The target is a cupredoxin domain-containing protein.

Target sequence: MTLLYRSFILCCALMSCNVFSRQEFVLVIKDHLFSPSHLYVPQGQKIKIRLLNQDATPEEFESFALNREKVVLGQSEAVLYLGPLQAGEYGFFGDFHPDSAKGTLIVLPENEWIQRQVEHVD

Starting binder sequence: SMRERMFYATFRELDALINIGEKIEDEDAERVAYLVRQADKVLAELEELAAGGGEMERAIARKIRRRLERLKGRLAAQ

Predicted starting complex, target first:
Amino acid sequence: MTLLYRSFILCCALMSCNVFSRQEFVLVIKDHLFSPSHLYVPQGQKIKIRLLNQDATPEEFESFALNREKVVLGQSEAVLYLGPLQAGEYGFFGDFHPDSAKGTLIVLPENEWIQRQVEHVD
Amino acid sequence: SMRERMFYATFRELDALINIGEKIEDEDAERVAYLVRQADKVLAELEELAAGGGEMERAIARKIRRRLERLKGRLAAQ
């Protein structure tokens, strides 16, 4: 009985430790605007951002602070792999429409990230 | 047009190669170097197609070239 119980707990822990997959976030481009314009992510983790371009023309995610740029074709998707990042704010923009396509990646310390998840109950 | 369709198809191929290289952490430098060599060939094709195209296509080609140069910079570390 005791050995079976320990094996069950270990199995659950292993299933919970899918730490090999990156947490995924979505950033939509529509009408030359990023949604959300303030994207919150946790510090210290590898993350994946899925860019969904709903406009007919190409756009871009460009960030000097992240040293990253990625063209997203019209009516298409692209993926950014980022992190681990230090807590802070990282501006980004779309260079094809820089006056409107703007946003900020807000990297939260772990305690603030956890608090945000608790407070944002669906 | 045929050239425009070829440009965007070539861009998608190059984007896919660079995506793989960016996802691979630097523990496998030989695999990244192979991807970079293939990406260089596809980029040359893309830039030829861009030369016959409009400003948008030329801008796209310049931006993905910069992306490939960043990946190459990873290989130069150590």

All structures and binding effects described here are computed predictions, not experimental measurements.

## Candidate 1: position 8

The starting binder is the first working design. Its Tyr8, on helix 1, rests against target Leu73. Mutating tyrosine 8 to valine is predicted to be neutral, and the mutation is not kept. Val8 only grazes target Leu73, and binder Arg12 loses contact with that leucine, so full coverage of it seems dispensable.

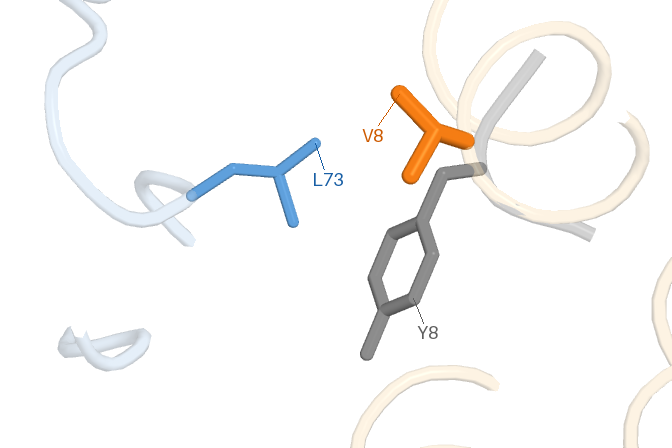
Tyrosine 8 (gray) to valine (orange), with target Leu73 (blue). These views use one predicted model apiece and draw its polar contacts as dashes; a bond that most other predictions lack is treated as absent in the text.

## Candidate 2: positions 8 and 25

This candidate combines tyrosine 8 to glycine, beside target Leu73, with glutamate 25 to aspartate, at a loop position without a stable target contact. Computed binding goes down, and both are discarded. Gly8 hardly reaches the leucine, and Asp25 finds no partner. Glycine may cost helix stability as well as packing, though the pair does not separate the causes.

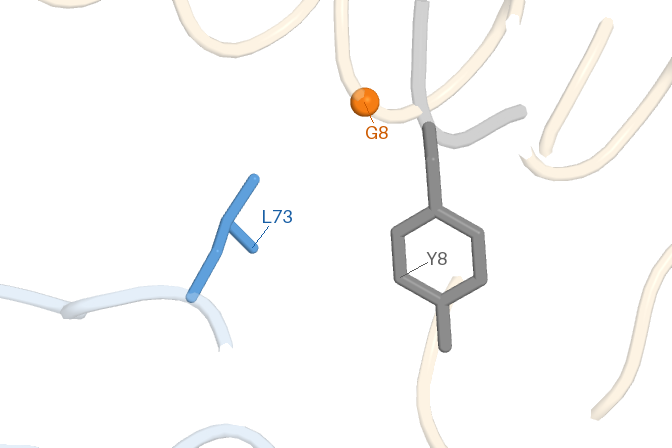
Tyrosine 8 to glycine, with target Leu73.

## Candidate 3: position 23

Binder Lys23 lies against target Tyr81. Changing lysine 23 to tyrosine leaves computed binding about level, so lysine stays. Tyr23 keeps that contact, packs and hydrogen-bonds with target Arg22, and forms a backbone hydrogen bond with target Lys46; binder Glu25 also pairs with target Arg68. Added contacts need not improve a prediction.

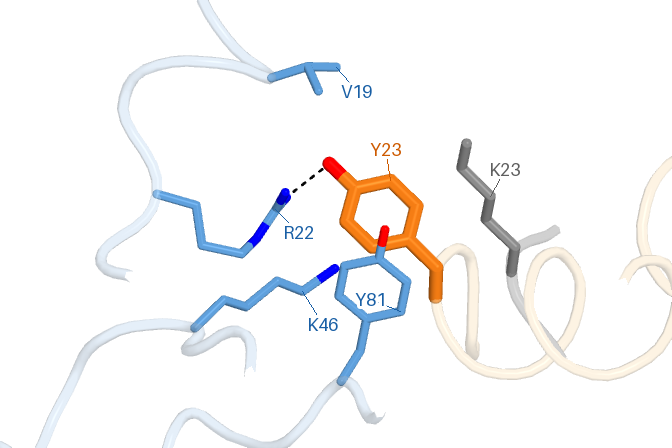
Lysine 23 to tyrosine, with target Val19, Arg22, Lys46 and Tyr81.

## Candidate 4: position 60

On helix 3, isoleucine 60 to valine shortens a side chain that touches target Pro58 and Val71. The mutation is predicted to be deleterious and is rejected. Val60 retains both partners, but binder Lys63 loses its salt bridge to target Glu62. The smaller residue probably fills this hydrophobic patch less snugly.

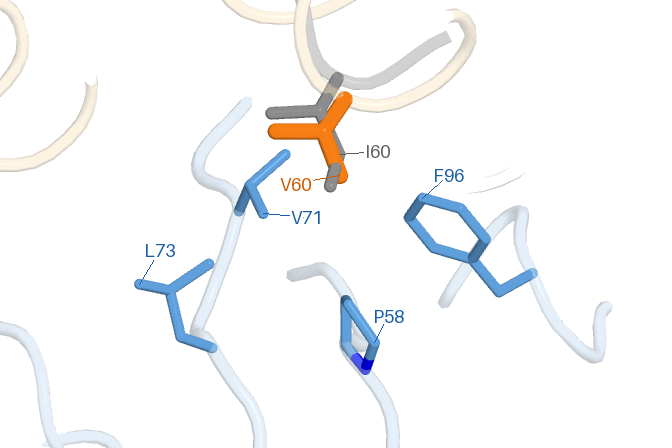
Isoleucine 60 to valine, with target Pro58, Val71, Leu73 and Phe96.

## Candidate 5: position 20

Isoleucine 20 to glutamate alters a helix 1 residue with no lasting target contact. Computed binding goes up, and this becomes the working design. Glu20 also stays off the target, but binder Glu25 gains a salt bridge to target Arg22. The benefit is presumably indirect, through loop placement or overall charge.

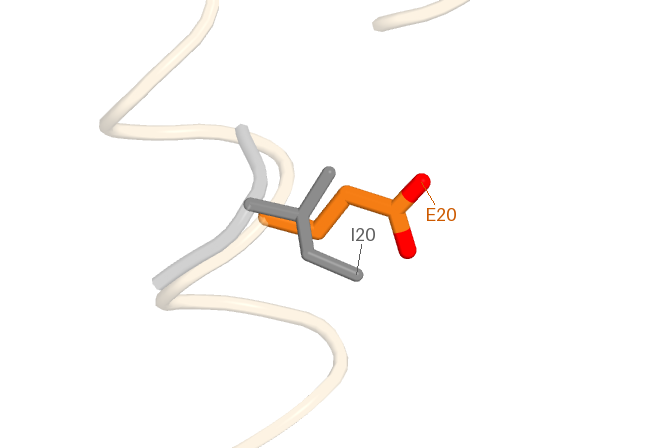
Isoleucine 20 to glutamate, with no target residue near enough to draw.

## Candidate 6: position 45

Binder Glu45, on helix 2, has no regular partner on the target. Mutating glutamate 45 to arginine is predicted to be neutral, and the working design stands. Arg45 is equally unengaged, which likely explains why the charge reversal is tolerated.

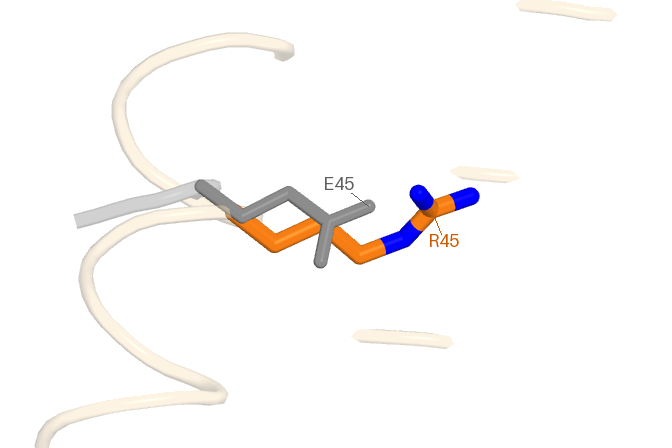
Glutamate 45 to arginine, with no target residue near enough to draw.

## Candidate 7: position 25

Glutamate 25 to aspartate now appears alone, with Glu25 forming salt bridges to target Arg22 and Lys46. Computed binding holds steady, and glutamate is retained. Asp25 bridges only to the lysine, and binder Ala59 leaves target Phe96, but a new backbone hydrogen bond between binder Lys23 and target Arg22 may compensate. This points to glycine as the liability in candidate 2, although the background differs.

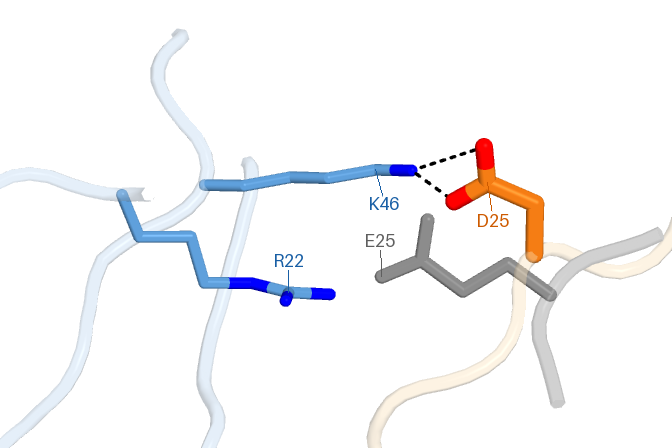
Glutamate 25 to aspartate, with target Arg22 and Lys46.

## Candidate 8: position 66

Binder Arg66 forms a salt bridge with target Glu69. With arginine 66 to threonine, computed binding goes down, so arginine stays. Thr66 touches the glutamate but offers no charge, and binder Lys63 loses its own bridge to it. This acidic spot appears to favor a long, positive side chain.

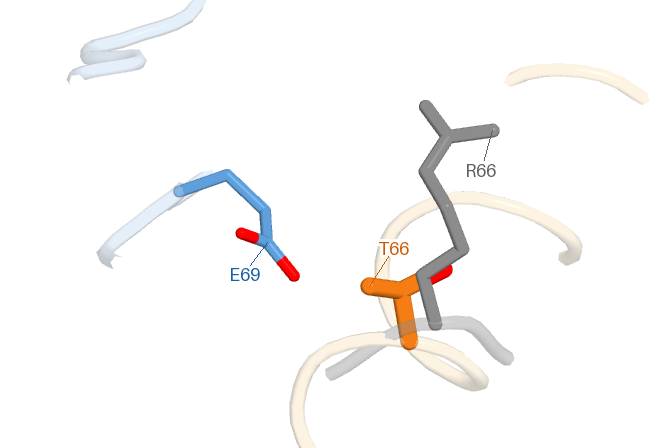
Arginine 66 to threonine, with target Glu69.

## Candidate 9: positions 2 and 67

Methionine 2 to glutamate accompanies arginine 67 to lysine. Met2 has no stable target contact, while Arg67 leans on target Lys70 despite their like charges. The pair is predicted to be strongly deleterious and is dropped. Glu2 remains unengaged, and binder Lys63 loses its bridges to target Glu62 and Glu69. Lys67 keeps the repulsion without the packing, a plausible cost, though neither mutation is isolated.

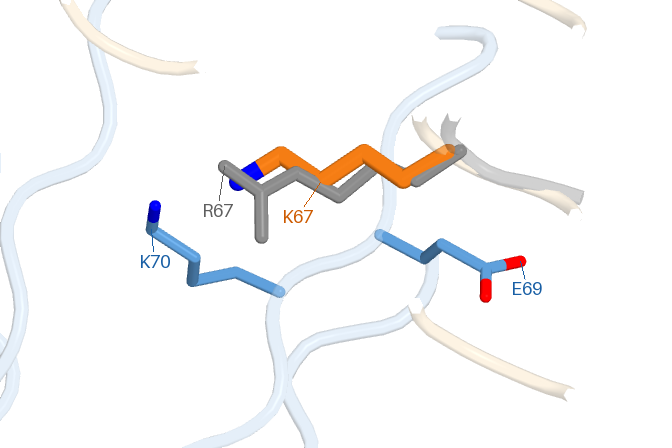
Arginine 67 to lysine, with target Glu69 and Lys70.

## Candidate 10: positions 11 and 63

The mutations are phenylalanine 11 to tryptophan and lysine 63 to tyrosine. Phe11 covers target Val71 and Leu73. Lys63 lies along target Val71 and Phe96 and forms salt bridges with target Glu60, Glu62, Glu69 and Asp95. Computed binding goes down sharply, and neither is kept. The binder can no longer be placed reliably, so its contacts are unknown. Crowding at position 11, loss of charge at 63, or both could be responsible.

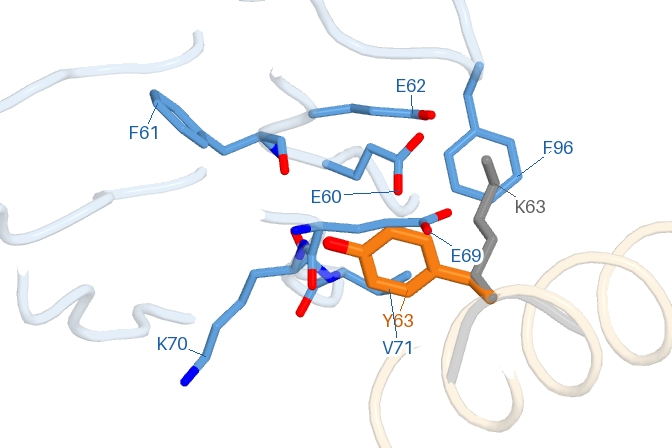
Lysine 63 to tyrosine, overlaid on the earlier design's pose, with target Glu60, Phe61, Glu62, Glu69, Lys70, Val71 and Phe96.

## Candidate 11: position 22

Glutamate 22 to lysine reverses the charge of a helix 1 residue that just brushes target Lys70. The predicted effect is strongly deleterious, leaving the working design unchanged. Lys22 has no steady partner, binder Glu25 loses its bridges to target Arg22 and Lys46, and binder Arg70 loses its hydrogen bond to target Asn67. This basic region of the target probably repels the added positive charge.

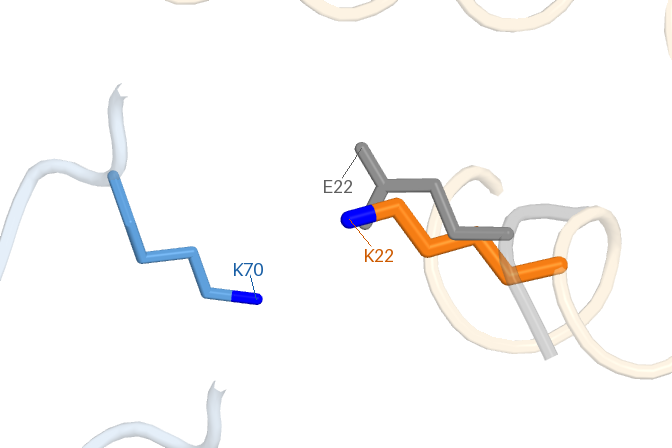
Glutamate 22 to lysine, with target Lys70.

## Candidate 12: positions 22 and 70

Glutamate 22 to aspartate, near target Lys70, comes with arginine 70 to glutamine. Binder Arg70 hydrogen-bonds to target Asn67 and pairs with target Glu69. Together they are predicted to be beneficial, and both enter the working design.

Asp22 skims target Tyr81, while Gln70 fits against target Asn67 and Arg68 and hydrogen-bonds to the backbone of target Glu69. Binder Asn19 and Lys23 gain contacts with target Tyr81 and Arg22, respectively. Binder Glu25 trades target Arg22 and Lys46 for Arg68, and binder Ala59 leaves target Phe96. A neutral amide may suit the surroundings of target Arg68, but neither mutation can be credited alone.

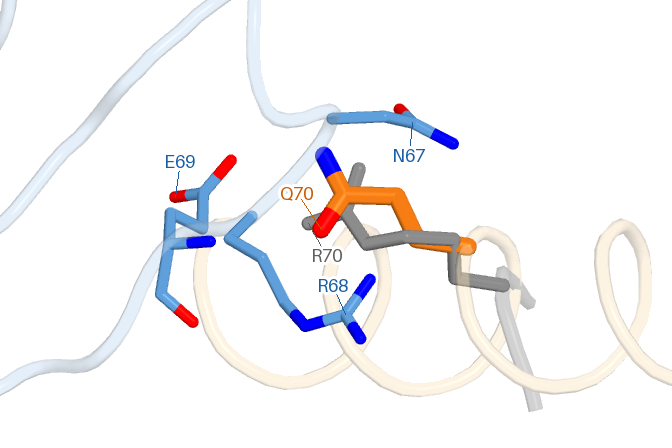
Arginine 70 to glutamine, with target Asn67, Arg68 and Glu69.

## Candidate 13: positions 11 and 26

Phenylalanine 11 to aspartate is paired with aspartate 26 to histidine. Phe11 sits on target Val71 and Leu73, and Asp26, in the loop, bridges to target Lys46. Computed binding goes down steeply, and the candidate is set aside. No dependable arrangement of the complex emerges. Putting a charge on a hydrophobic patch is likely costly, and removing the loop's acid may contribute.

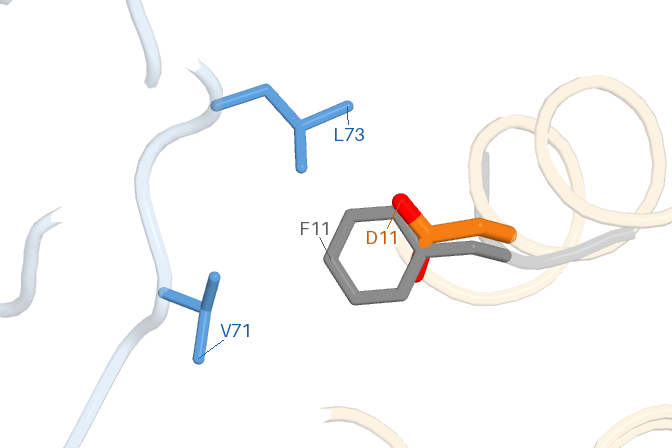
Phenylalanine 11 to aspartate, overlaid on the earlier design's pose, with target Val71 and Leu73.

## Candidate 14: position 11

Phenylalanine 11 to leucine offers target Val71 and Leu73 a different hydrophobic partner. It is predicted to be strongly deleterious, so phenylalanine remains. Leu11 makes only glancing contact with target Leu73, and binder Ile60 comes away from target Pro58. Hydrophobicity alone seems insufficient; the ring's reach and shape probably matter.

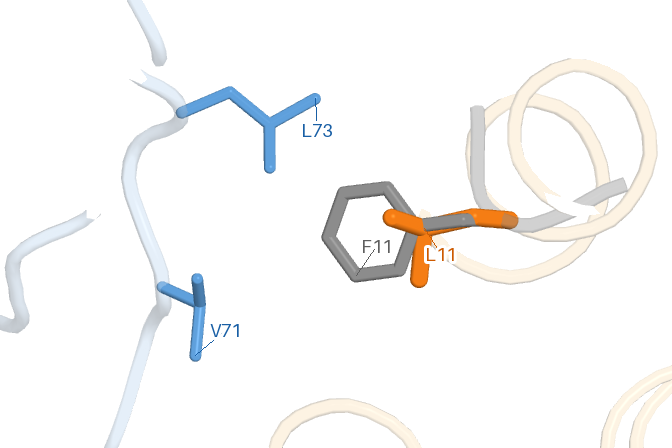
Phenylalanine 11 to leucine, with target Val71 and Leu73.

## Candidate 15: position 22

Binder Asp22 lightly touches target Tyr81. On mutating aspartate 22 to glycine, computed binding goes far down, and aspartate is kept. Gly22 makes no stable contact, and binder Gln70 loses its hold on target Asn67, Arg68 and Glu69. Lost negative charge and a more flexible helix are both plausible causes.

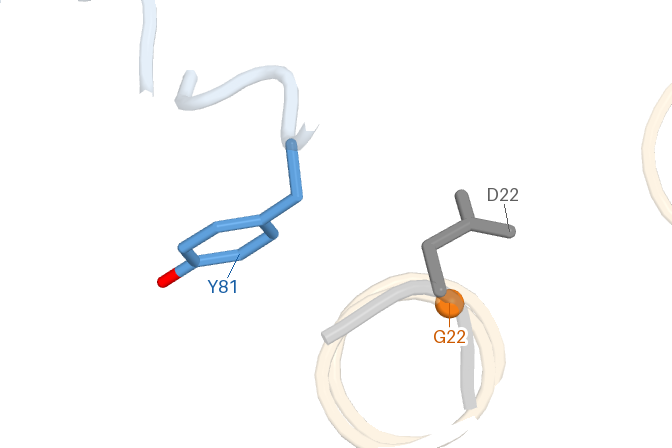
Aspartate 22 to glycine, with target Tyr81.

## Candidate 16: positions 23 and 27

Here lysine 23 to asparagine joins glutamate 27 to isoleucine. Lys23 contacts target Arg22 and Tyr81, and Glu27, in the loop, pairs with target Lys46. The combination is predicted to be highly deleterious and is rejected. Asn23 keeps both partners, but Ile27 has none. Binder Glu25 and Asp26 lose their bridges to target Arg68 and Lys46, and binder Asn19 leaves target Tyr81. Disengagement of the acidic loop may explain the result, whichever mutation causes it.

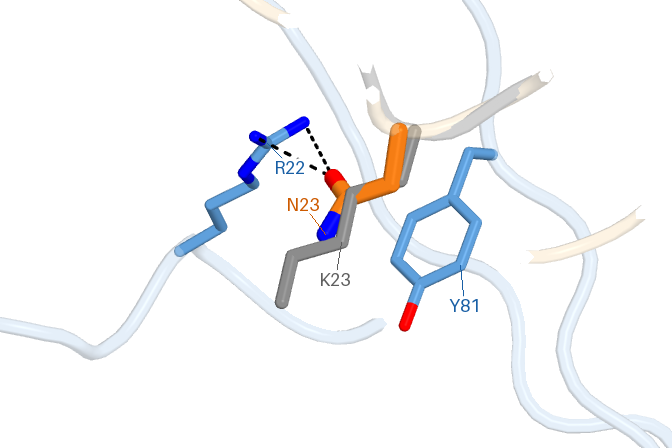
Lysine 23 to asparagine, with target Arg22 and Tyr81.

## Candidate 17: positions 8 and 22

Tyrosine 8 to phenylalanine alters the ring on target Leu73, while aspartate 22 to asparagine neutralizes the residue skimming target Tyr81. Computed binding goes down by a wide margin, and neither is adopted. Phe8 still meets the leucine and binder Ala59 regains target Phe96, but Asn22 has no partner. Binder Asn19 and Lys23 leave target Tyr81, and Lys23 also releases target Arg22. Given candidates 11 and 15, the missing charge is the likelier cause.

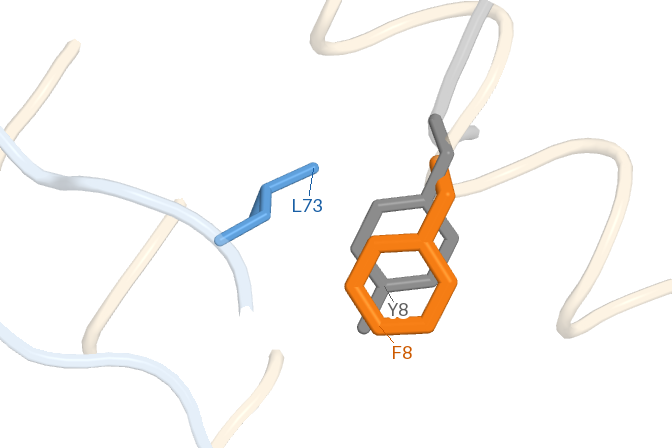
Tyrosine 8 to phenylalanine, with target Leu73.

## Candidate 18: position 67

Arginine 67 to aspartate reverses a charge lying against target Glu69 and Lys70. The mutation is predicted to be beneficial and joins the working design. Asp67 still touches the glutamate and now forms a salt bridge with the lysine, so attraction replacing repulsion is the likely reason. Binder Asp22 also bridges to target Arg68 and settles on target Tyr81, while binder Lys63 packs against target Glu69. Binder Lys23, Glu25 and Asp26 give up links to target Arg22, Arg68 and Lys46, respectively.

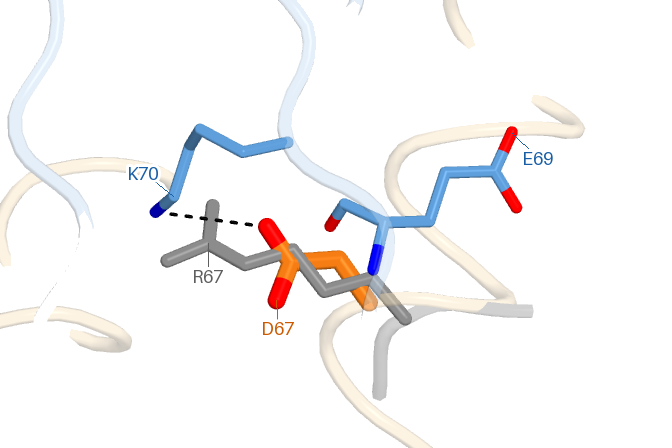
Arginine 67 to aspartate, with target Glu69 and Lys70.

## Candidate 19: position 53

Glycine 53 to leucine adds bulk at a loop position with no persistent target contact. The predicted effect is neutral, and glycine stays. Leu53 does not engage the target either, which probably accounts for the result.

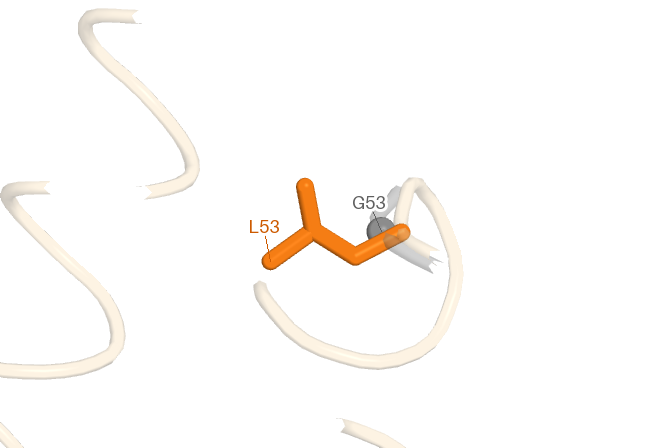
Glycine 53 to leucine, with no target residue near enough to draw.

## What the predictions favor

The best design is candidate 18, carrying isoleucine 20 to glutamate, glutamate 22 to aspartate, arginine 67 to aspartate and arginine 70 to glutamine. Its computed binding is far better than the starting binder's, and its interface is modelled with confidence.

Final binder sequence: SMRERMFYATFRELDALINEGDKIEDEDAERVAYLVRQADKVLAELEELAAGGGEMERAIARKIRRDLEQLKGRLAAQ

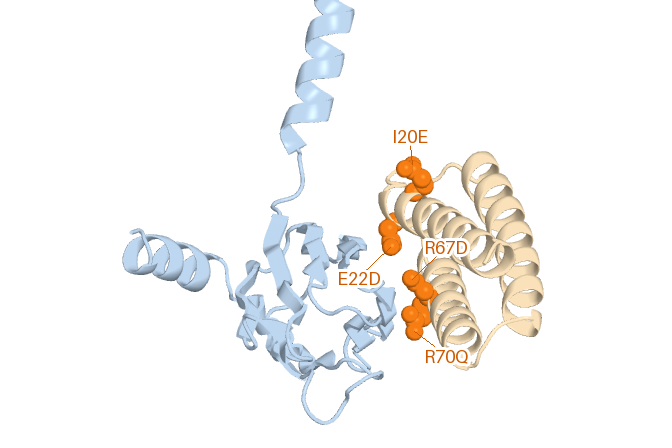
The final complex, with the target pale blue, the binder pale orange and side chains that differ from the start as orange spheres.

The predictions favor well-fitted hydrophobic side chains on binder helices 1 and 3: phenylalanine at 11 for target Val71 and Leu73, and isoleucine at 60 for target Pro58. Binder Met56, never varied, covers target Pro58 and Phe96. Binder position 8 tolerates valine, and position 23 tolerates tyrosine.

They also favor charges matched locally. Positive binder Lys63 meets target Glu60, Glu69 and Asp95, with binder Arg66 sharing Glu69. Acids at binder positions 15 and 67 face target Lys70, an acid at 22 faces target Arg68, and the acidic loop at 25 to 27 lies by target Arg22 and Lys46. Glutamate at binder position 20 appears to help indirectly, while glutamine at 70, which bonds to the target backbone, is supported only together with Asp22.

The predictions argue against shrinking binder Phe11 or Ile60, removing the negative charge at 22 or the positive charge at 66, and keeping a positive charge at 67. Less directly, paired mutations caution against glycine at 8, replacing Lys63 and stripping acids from the loop.